Editing a minibinder against thiazole synthase

The target is thiazole synthase from Actinomycetes: MIDLFHCFGAKPAHRVDTSLAAEMLRASGCRHLAVNTHTIDQVTAGDDLPVGYDTATLGSVMALVGEELALSPVLNINHPTSAAEAVKRTRQAAQLTGIRVIKLEVLDPGFKLSVNAEVVEAARELTADGFEVWPLITPDARTFAQCVELGSTMVRVMGSPIGARRGIEPQHLEPMGEMLVDSPVPVMLDGGIGSTADVEQAFALGFQSVLVNSCLFADGTDPVTALAGFRATVDRVASGTPAAH

The starting design is a 63-residue minibinder: GIDYSTFSPETLTMIIKVRIKKFLAKGDNTEEEKKRALDDLIELFPALEEQLKKEARRKGILP

This is the structural model for those sequences.
């Protein structure tokens, strides 16, 4: 199954209220609602956790389109810089929300690249606790194999640094090929997608899904229109219909 | 369908490596999927056509 995932912005300037979040989900067809956890210490109810970085929340989006779209919330463990921080935040957010499917990251201090050793350590502890974990890694075949051995149900692999929008950088092609040949789990390209051409490249290489975010908010871009374009590209690739010549 | 004409040589090489390994592996792919993968590989790499056909006959995909 070829699939499209997305978040709702990467910073507060990417303004997303509940109405826009709903329109983005309708345009993309994505059933997974990414719920940010960076405010966990500032909320007392899981429904107040943000979707994106503006005013949309878990509660408000679920109330508006949760049943309509059959949404399945996923905790986005955004921005921790250590395994211990990631694990603590996951446990806190899961306690408040009951959500146990986790988009896990552990980033360098610049918030650009996964620190693979810390990701593996957090994934080990969280899978042992019974979470469904989708770890984000910088491409490395040994790290990928560790995540699979730990019981990850999907592995997310960066194409370029967060926010760079350079697609898949050439130095990553070899480790990606090693991962994709015999992967026993779905592999998602998550990080650095800048265009629908990057999506075509991902599926041609053998990725089962892609995640788009910051490119939706590039200058002059309407995120609903952009997501409709990404949706159409995924559908065309899945159907085998030739590209418009 | 995917427009392969826009990909870099490095990307095409990796696509081909992945598809060759999947084509050659024992697996649960249907005969139609294996034949489609073979045709795609030949279209991309006519110079490999005889090698690919020889292996396809060895695996029973071609007569």

The site is a largely helical surface on the target. Leu173, Gly177, Val181, Ala204, Leu205 and Val237 supply nonpolar patches, with Glu174, Glu200 and Gln201 among them. The binder meets this surface with its N-terminal loop and first helix.

All structures and effects described here come from computer prediction, not measurement. Each variant is compared with the baseline, the best design up to that point, and each edit is to the binder.

1. Is complex formation predicted to be favoured or disfavoured by p.Glu10Leu and p.Lys22Phe? Result: disfavoured, so the baseline stays. In the binder's first helix, Glu10 grazes the target's Leu173 and Lys22 rests against Val181. Greasier side chains might seem to suit those partners, but the variant cannot be placed reliably on the target, and neither edit can be singled out.

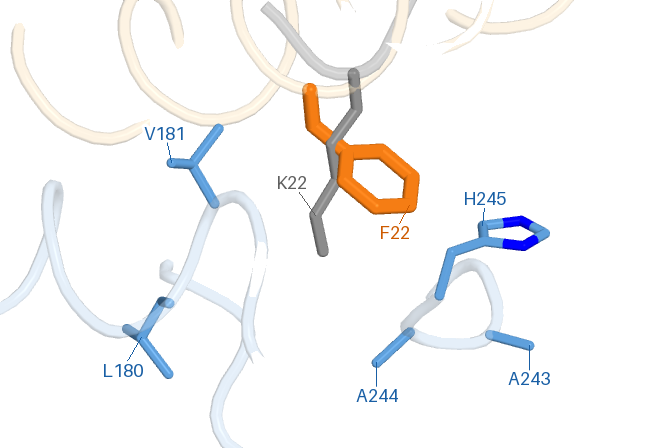
The p.Lys22Phe edit near the target's Leu180 and Val181, with the old side chain gray, the new one orange and target residues blue. In every panel, a dashed line is a polar contact in that particular model; the text counts only contacts that most of the models share.

2. What are p.Val18Ile and p.Ala25Lys likely to do to binding? Result: likely enhance it, and this becomes the baseline. The longer Ile18 keeps valine's contacts with the target's Gly177 and Val181 and also reaches Leu205. Lys25 forms a salt bridge with the target's Asp182, where alanine had no steady partner. The binder's Ile2 also picks up Phe203. Either edit could explain the gain.

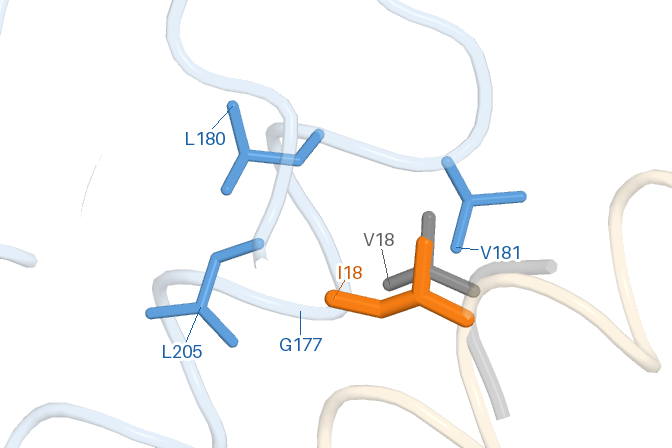
The p.Val18Ile edit with the target's Gly177, Val181 and Leu205.

3. Should a variant with p.Met14His, p.Ile15Tyr and p.Lys17Asn bind better or worse than the baseline? Result: far worse by prediction, and it is dropped. In the baseline, Met14 lies across the target's Leu173, Glu174, Gly177 and Leu205, Ile15 sits on Ala204 and Leu205, and Lys17 pairs with Glu174. No dependable binding mode emerges for the variant. Rigid, polar rings may fit this patch poorly, and asparagine cannot form the salt bridge.

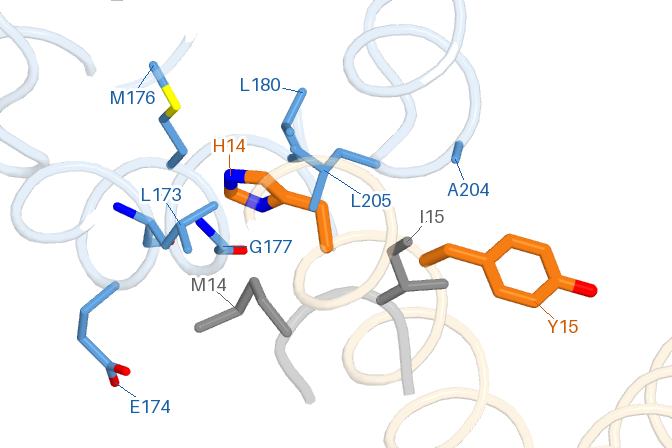
The p.Met14His and p.Ile15Tyr edits overlaid on the earlier pose, near the target's Leu173, Ala204 and Leu205.

4. Would p.Ile2Lys, p.Asp3Arg and p.Phe7Arg strengthen the modelled grip? Result: no, they weaken it greatly, and the baseline holds. In the binder's loop, Ile2 contacts the target's Phe203, Ala204 and Val237, the Asp3 backbone hydrogen-bonds to Glu200, and Phe7 covers Glu200, Gln201 and Ala204. The variant's position is uncertain. Positive charge near Glu200 sounds attractive, but probably cannot replace the hydrophobic packing.

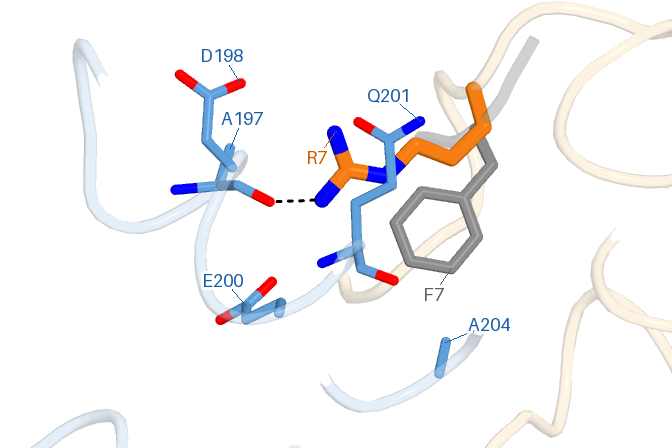
The p.Phe7Arg edit beside the target's Glu200, Gln201 and Ala204.

5. How do p.Glu10Ile, p.Ile15Leu and p.Ile18Lys alter predicted recognition of the target? Result: it worsens sharply, and the edits are discarded. No convincing complex is modelled. Glu10 is peripheral and leucine keeps position 15 nonpolar, so the likeliest suspect is Lys18, which brings a charge to the spot facing the target's Gly177, Val181 and Leu205.

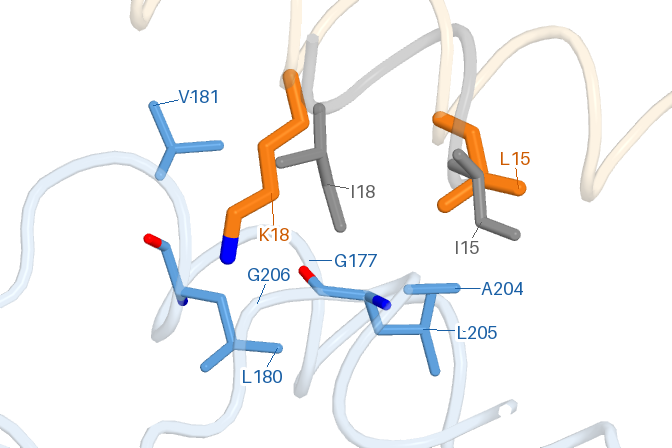
The p.Ile18Lys and p.Ile15Leu edits overlaid on the earlier pose, near the target's Val181, Ala204 and Leu205.

6. Do p.Thr11Glu and p.Lys22Gln push the expected affinity up or down? Result: far down, so neither is kept. Thr11 touches and hydrogen-bonds to the target's Gln201, while Lys22 leans on Val181. The variant has no well-defined placement. Adding a negative charge and removing a positive one may both be unwelcome at a site bordered by acidic residues.

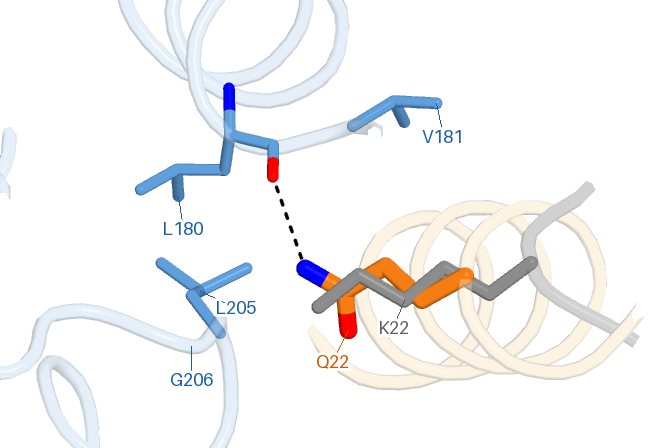
The p.Lys22Gln edit near the target's Leu180 and Val181.

7. Do p.Phe7Asn and p.Lys22Tyr favour or disfavour the predicted complex? Result: they strongly disfavour it, and the baseline stands. The variant docks unreliably. Small, polar asparagine probably cannot cover the target's Glu200, Gln201 and Ala204 as the Phe7 ring does, though the bulky tyrosine replacing Lys22 by Val181 may share the blame.

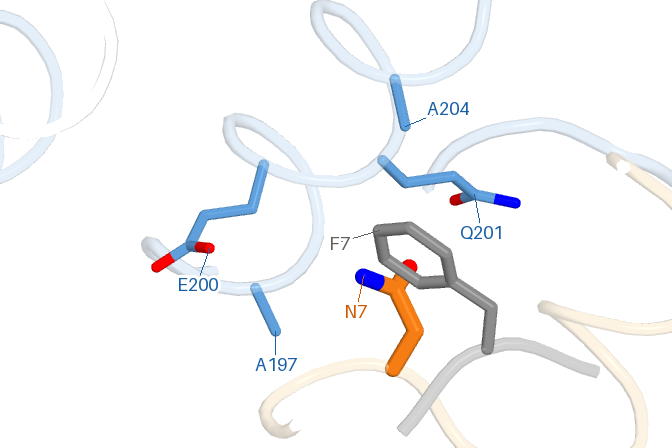
The p.Phe7Asn edit with the target's Glu200, Gln201 and Ala204.

8. What is the likely effect of p.Asp28Gly and p.Glu49Asp on binding? Result: they likely enhance it, and both carry forward. Position 28 is in a binder loop and 49 is in the second helix, and neither holds the target before or after. Ile2 even loses the target's Phe203, and Lys22 eases off Val181. The contacts do not explain this gain.

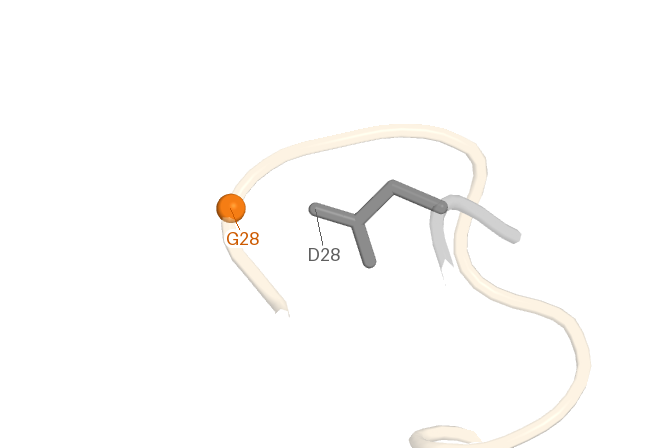
The p.Asp28Gly edit, with the old binder overlaid on the new pose and no target residue close enough to draw.

9. Before ordering p.Glu10Phe, p.Ile15Arg and p.Lys22Glu together, should we expect better or worse binding? Result: much worse in the model, so the variant is set aside. Its arrangement on the target is unresolved. Glu10 and Lys22 only brush the target, but Ile15 sits on Ala204 and Leu205, a plausibly poor home for a long, charged arginine.

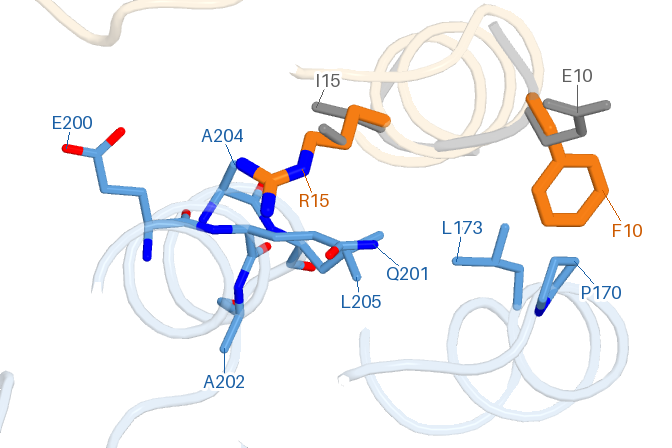
The p.Ile15Arg and p.Glu10Phe edits overlaid on the earlier pose, near the target's Leu173, Ala204 and Leu205.

10. Would p.Thr11Ile tighten the predicted hold on the target? Result: yes, and it joins the baseline. Isoleucine gives up threonine's hydrogen bond to the target's Gln201 but still packs against that residue and now reaches Leu173. Along the helix, Ile18 gains the target's Leu180 and Lys22 settles back onto Val181. This lone edit suggests that nonpolar coverage is worth more here than the hydrogen bond.

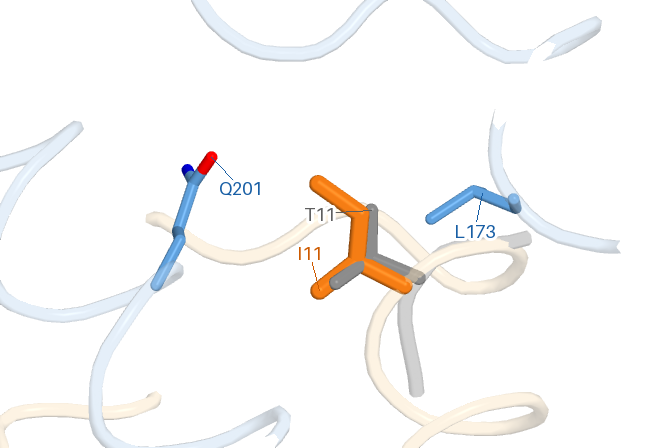
The p.Thr11Ile edit with the target's Leu173 and Gln201.

11. How do p.Phe7Arg and p.Lys22Ile change modelled recognition? Result: it becomes far worse, and the baseline is retained. The edits remove the ring lying on the target's Glu200, Gln201 and Ala204 and the lysine on Val181, and no trustworthy pose remains. This echoes the earlier Phe7 replacements, although each came with other edits.

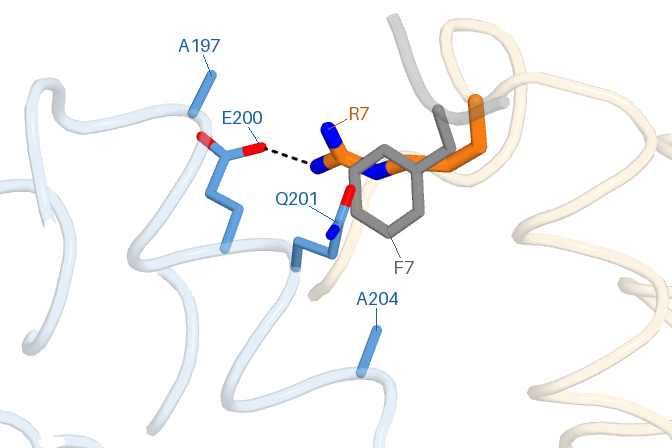
The p.Phe7Arg edit near the target's Ala197, Glu200, Gln201 and Ala204.

12. Which way do p.Ile2Ala, p.Glu10Asp and p.Arg36Trp move the computed affinity? Result: steeply down, and none is kept. Ala2 loses isoleucine's hold on the target's Ala204 and Val237 and merely skims Glu200. Asp10 stays marginal, near Pro170 and Leu173, and position 36 in the second helix has no steady contact either way. Ile11 gains the target's Ile168 and the Asp3 backbone bonds to Glu200, but these apparently cannot offset the lost loop anchor.

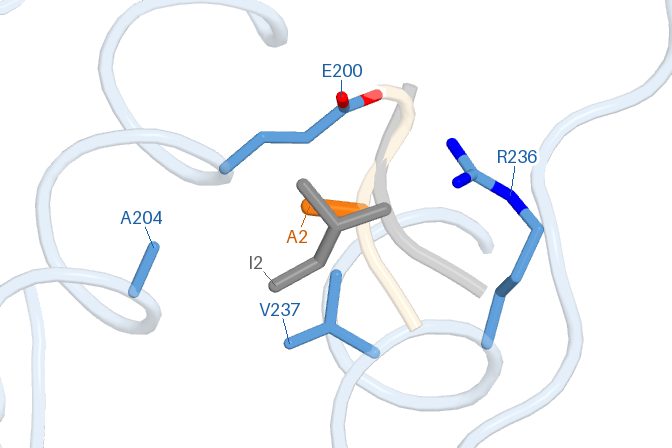
The p.Ile2Ala edit with the target's Glu200, Ala204 and Val237.

13. Is the predicted complex favoured or disfavoured by p.Ile2Phe and p.Lys21Glu? Result: neither, so the baseline is unchanged. Phe2 keeps the target's Ala204 and Val237 and adds Glu200 and Phe203, while the binder's Gly1 and Asp3 gain backbone hydrogen bonds. Glu21 touches Val181 as lysine did. Both edits may be tolerated, or their effects may cancel.

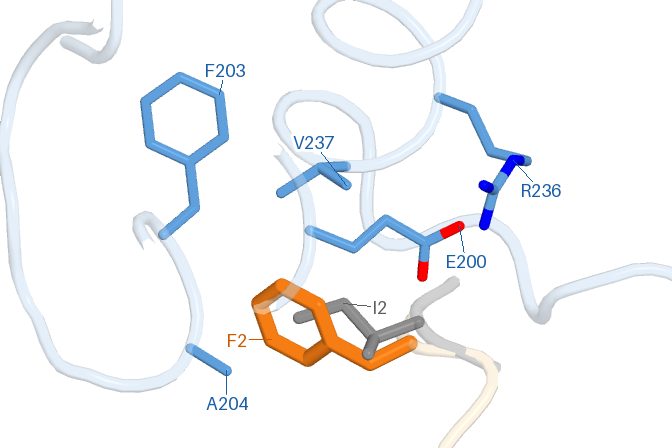
The p.Ile2Phe edit among the target's Glu200, Phe203, Ala204 and Val237.

14. What is p.Asp40Glu likely to do to binding? Result: likely diminish it, so Asp40 stays. Neither side chain at this second-helix position steadily touches the target. However, the binder's Arg19 loses its hydrogen bond to the backbone of the target's Ala204, which suggests an indirect cost.

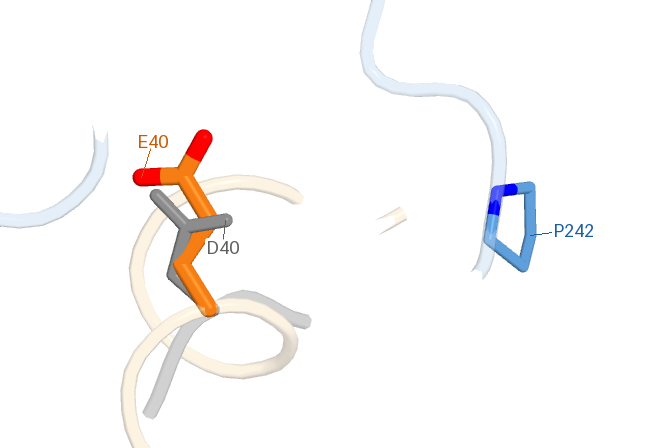
The p.Asp40Glu edit near the target's Pro242.

15. Is a p.Lys21Leu variant expected to bind better or worse? Result: about the same in the model, and it is not adopted. Leucine rests on the target's Val181 just as lysine does. The contact probably needs only a stretch of hydrocarbon, which lysine and glutamate also supply.

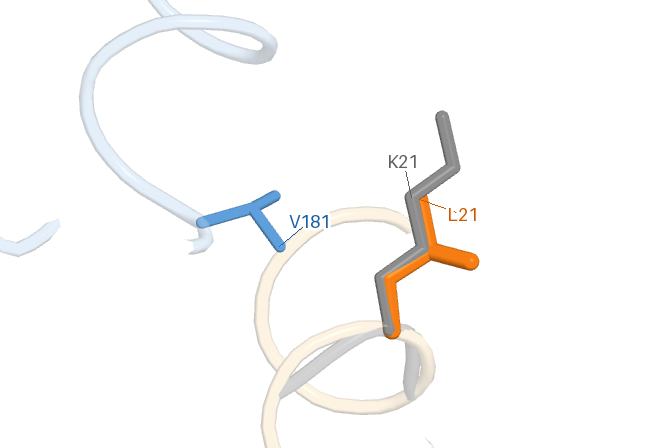
The p.Lys21Leu edit against the target's Val181.

16. Would p.Arg19Pro and p.Arg36Leu strengthen the predicted grip? Result: no, they weaken it, and both are left behind. Pro19 loses arginine's hydrogen bond to the target's Ala204 backbone, and proline can also disrupt a helix. Position 36 remains without a steady partner. As with p.Asp40Glu, losing that bond accompanies a poorer prediction.

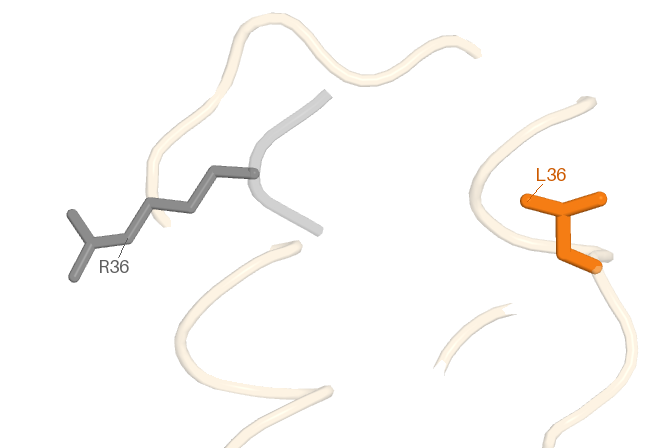
The p.Arg36Leu edit, with the old binder overlaid on the new pose and no target residue within drawing range.

17. How do p.Ile15Val, p.Lys21Leu and p.Pro46Thr alter computed recognition? Result: it improves, giving a new baseline. The smaller Val15 keeps the target's Ala204 and Leu205, Leu21 keeps Val181, and position 46 in the second helix stays out of steady contact. The Asp3 backbone gains its bond to Glu200. Since p.Lys21Leu alone made little difference, the gain may come from a snugger fit at 15 or from removing a helical proline.

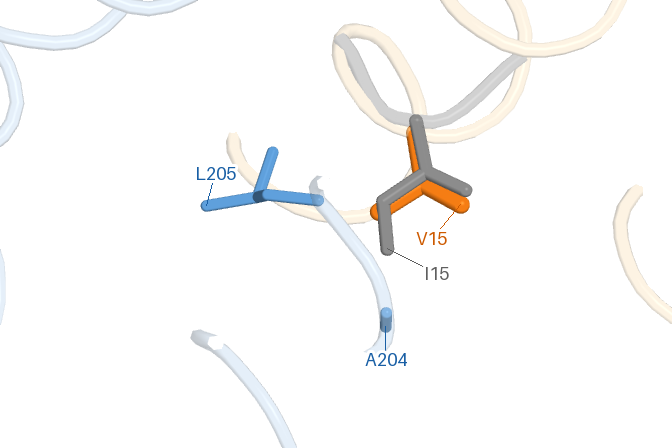
The p.Ile15Val edit with the target's Ala204 and Leu205.

18. Do p.Thr6Leu, p.Phe7His and p.Ile18Val send the predicted affinity up or down? Result: a long way down, and the baseline stays. Position 6 remains barely in contact. His7 gains a hydrogen bond to the target's Gln201 but loses Ala204, and Val18 keeps Gly177 and Val181 but loses Leu180 and Leu205. The binder's Gly1 adds a backbone bond with Arg236, yet the new hydrogen bonds seem a poor trade for the packing.

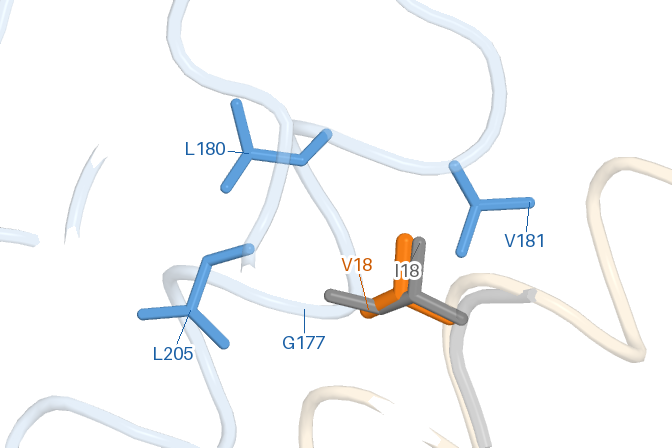
The p.Ile18Val edit with the target's Gly177, Leu180, Val181 and Leu205.

The best design overall is variant 17: GIDYSTFSPEILTMVIKIRILKFLKKGGNTEEEKKRALDDLIELFTALDEQLKKEARRKGILP

It carries p.Thr11Ile, p.Ile15Val, p.Val18Ile, p.Lys21Leu, p.Ala25Lys, p.Asp28Gly, p.Pro46Thr and p.Glu49Asp. It is predicted to bind far better than the start, with a confidently modelled interface.

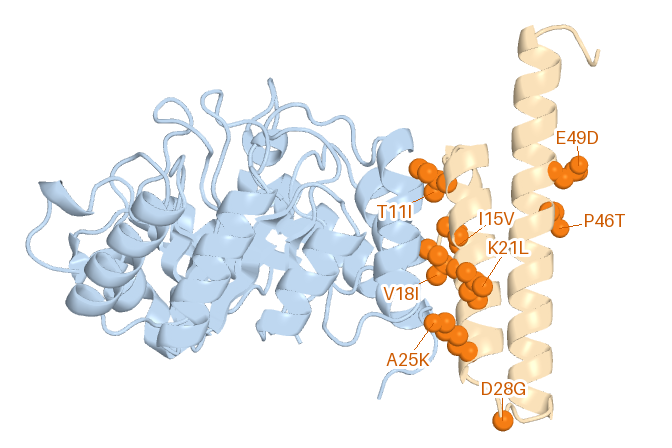
The whole final complex, with the target pale blue, the binder pale orange and side chains that differ from the start as orange spheres.

What does this target want? The predictions favour a hydrophobic stripe on the binder's first helix: Ile11 on the target's Leu173 and Gln201, Met14 on Leu173 and Leu205, a compact Val15 on Ala204 and Leu205, and Ile18 spanning Gly177, Leu180, Val181 and Leu205. In the loop, they favour a sizeable hydrophobe at position 2 against Val237 and Ala204, and phenylalanine at 7.

Around that core, the favoured design pairs Lys17 with the target's Glu174, Lys25 with Asp182, and Arg19 with the Ala204 backbone. Position 21 is permissive. Glu10 and Lys22 are safest left alone, since every variant changing them fared worse, though never with those edits tested singly. The predictions argue against putting charged or polar side chains in the stripe, shrinking the residues at 2, 7 or 18, and assuming that edits without target contacts are harmless.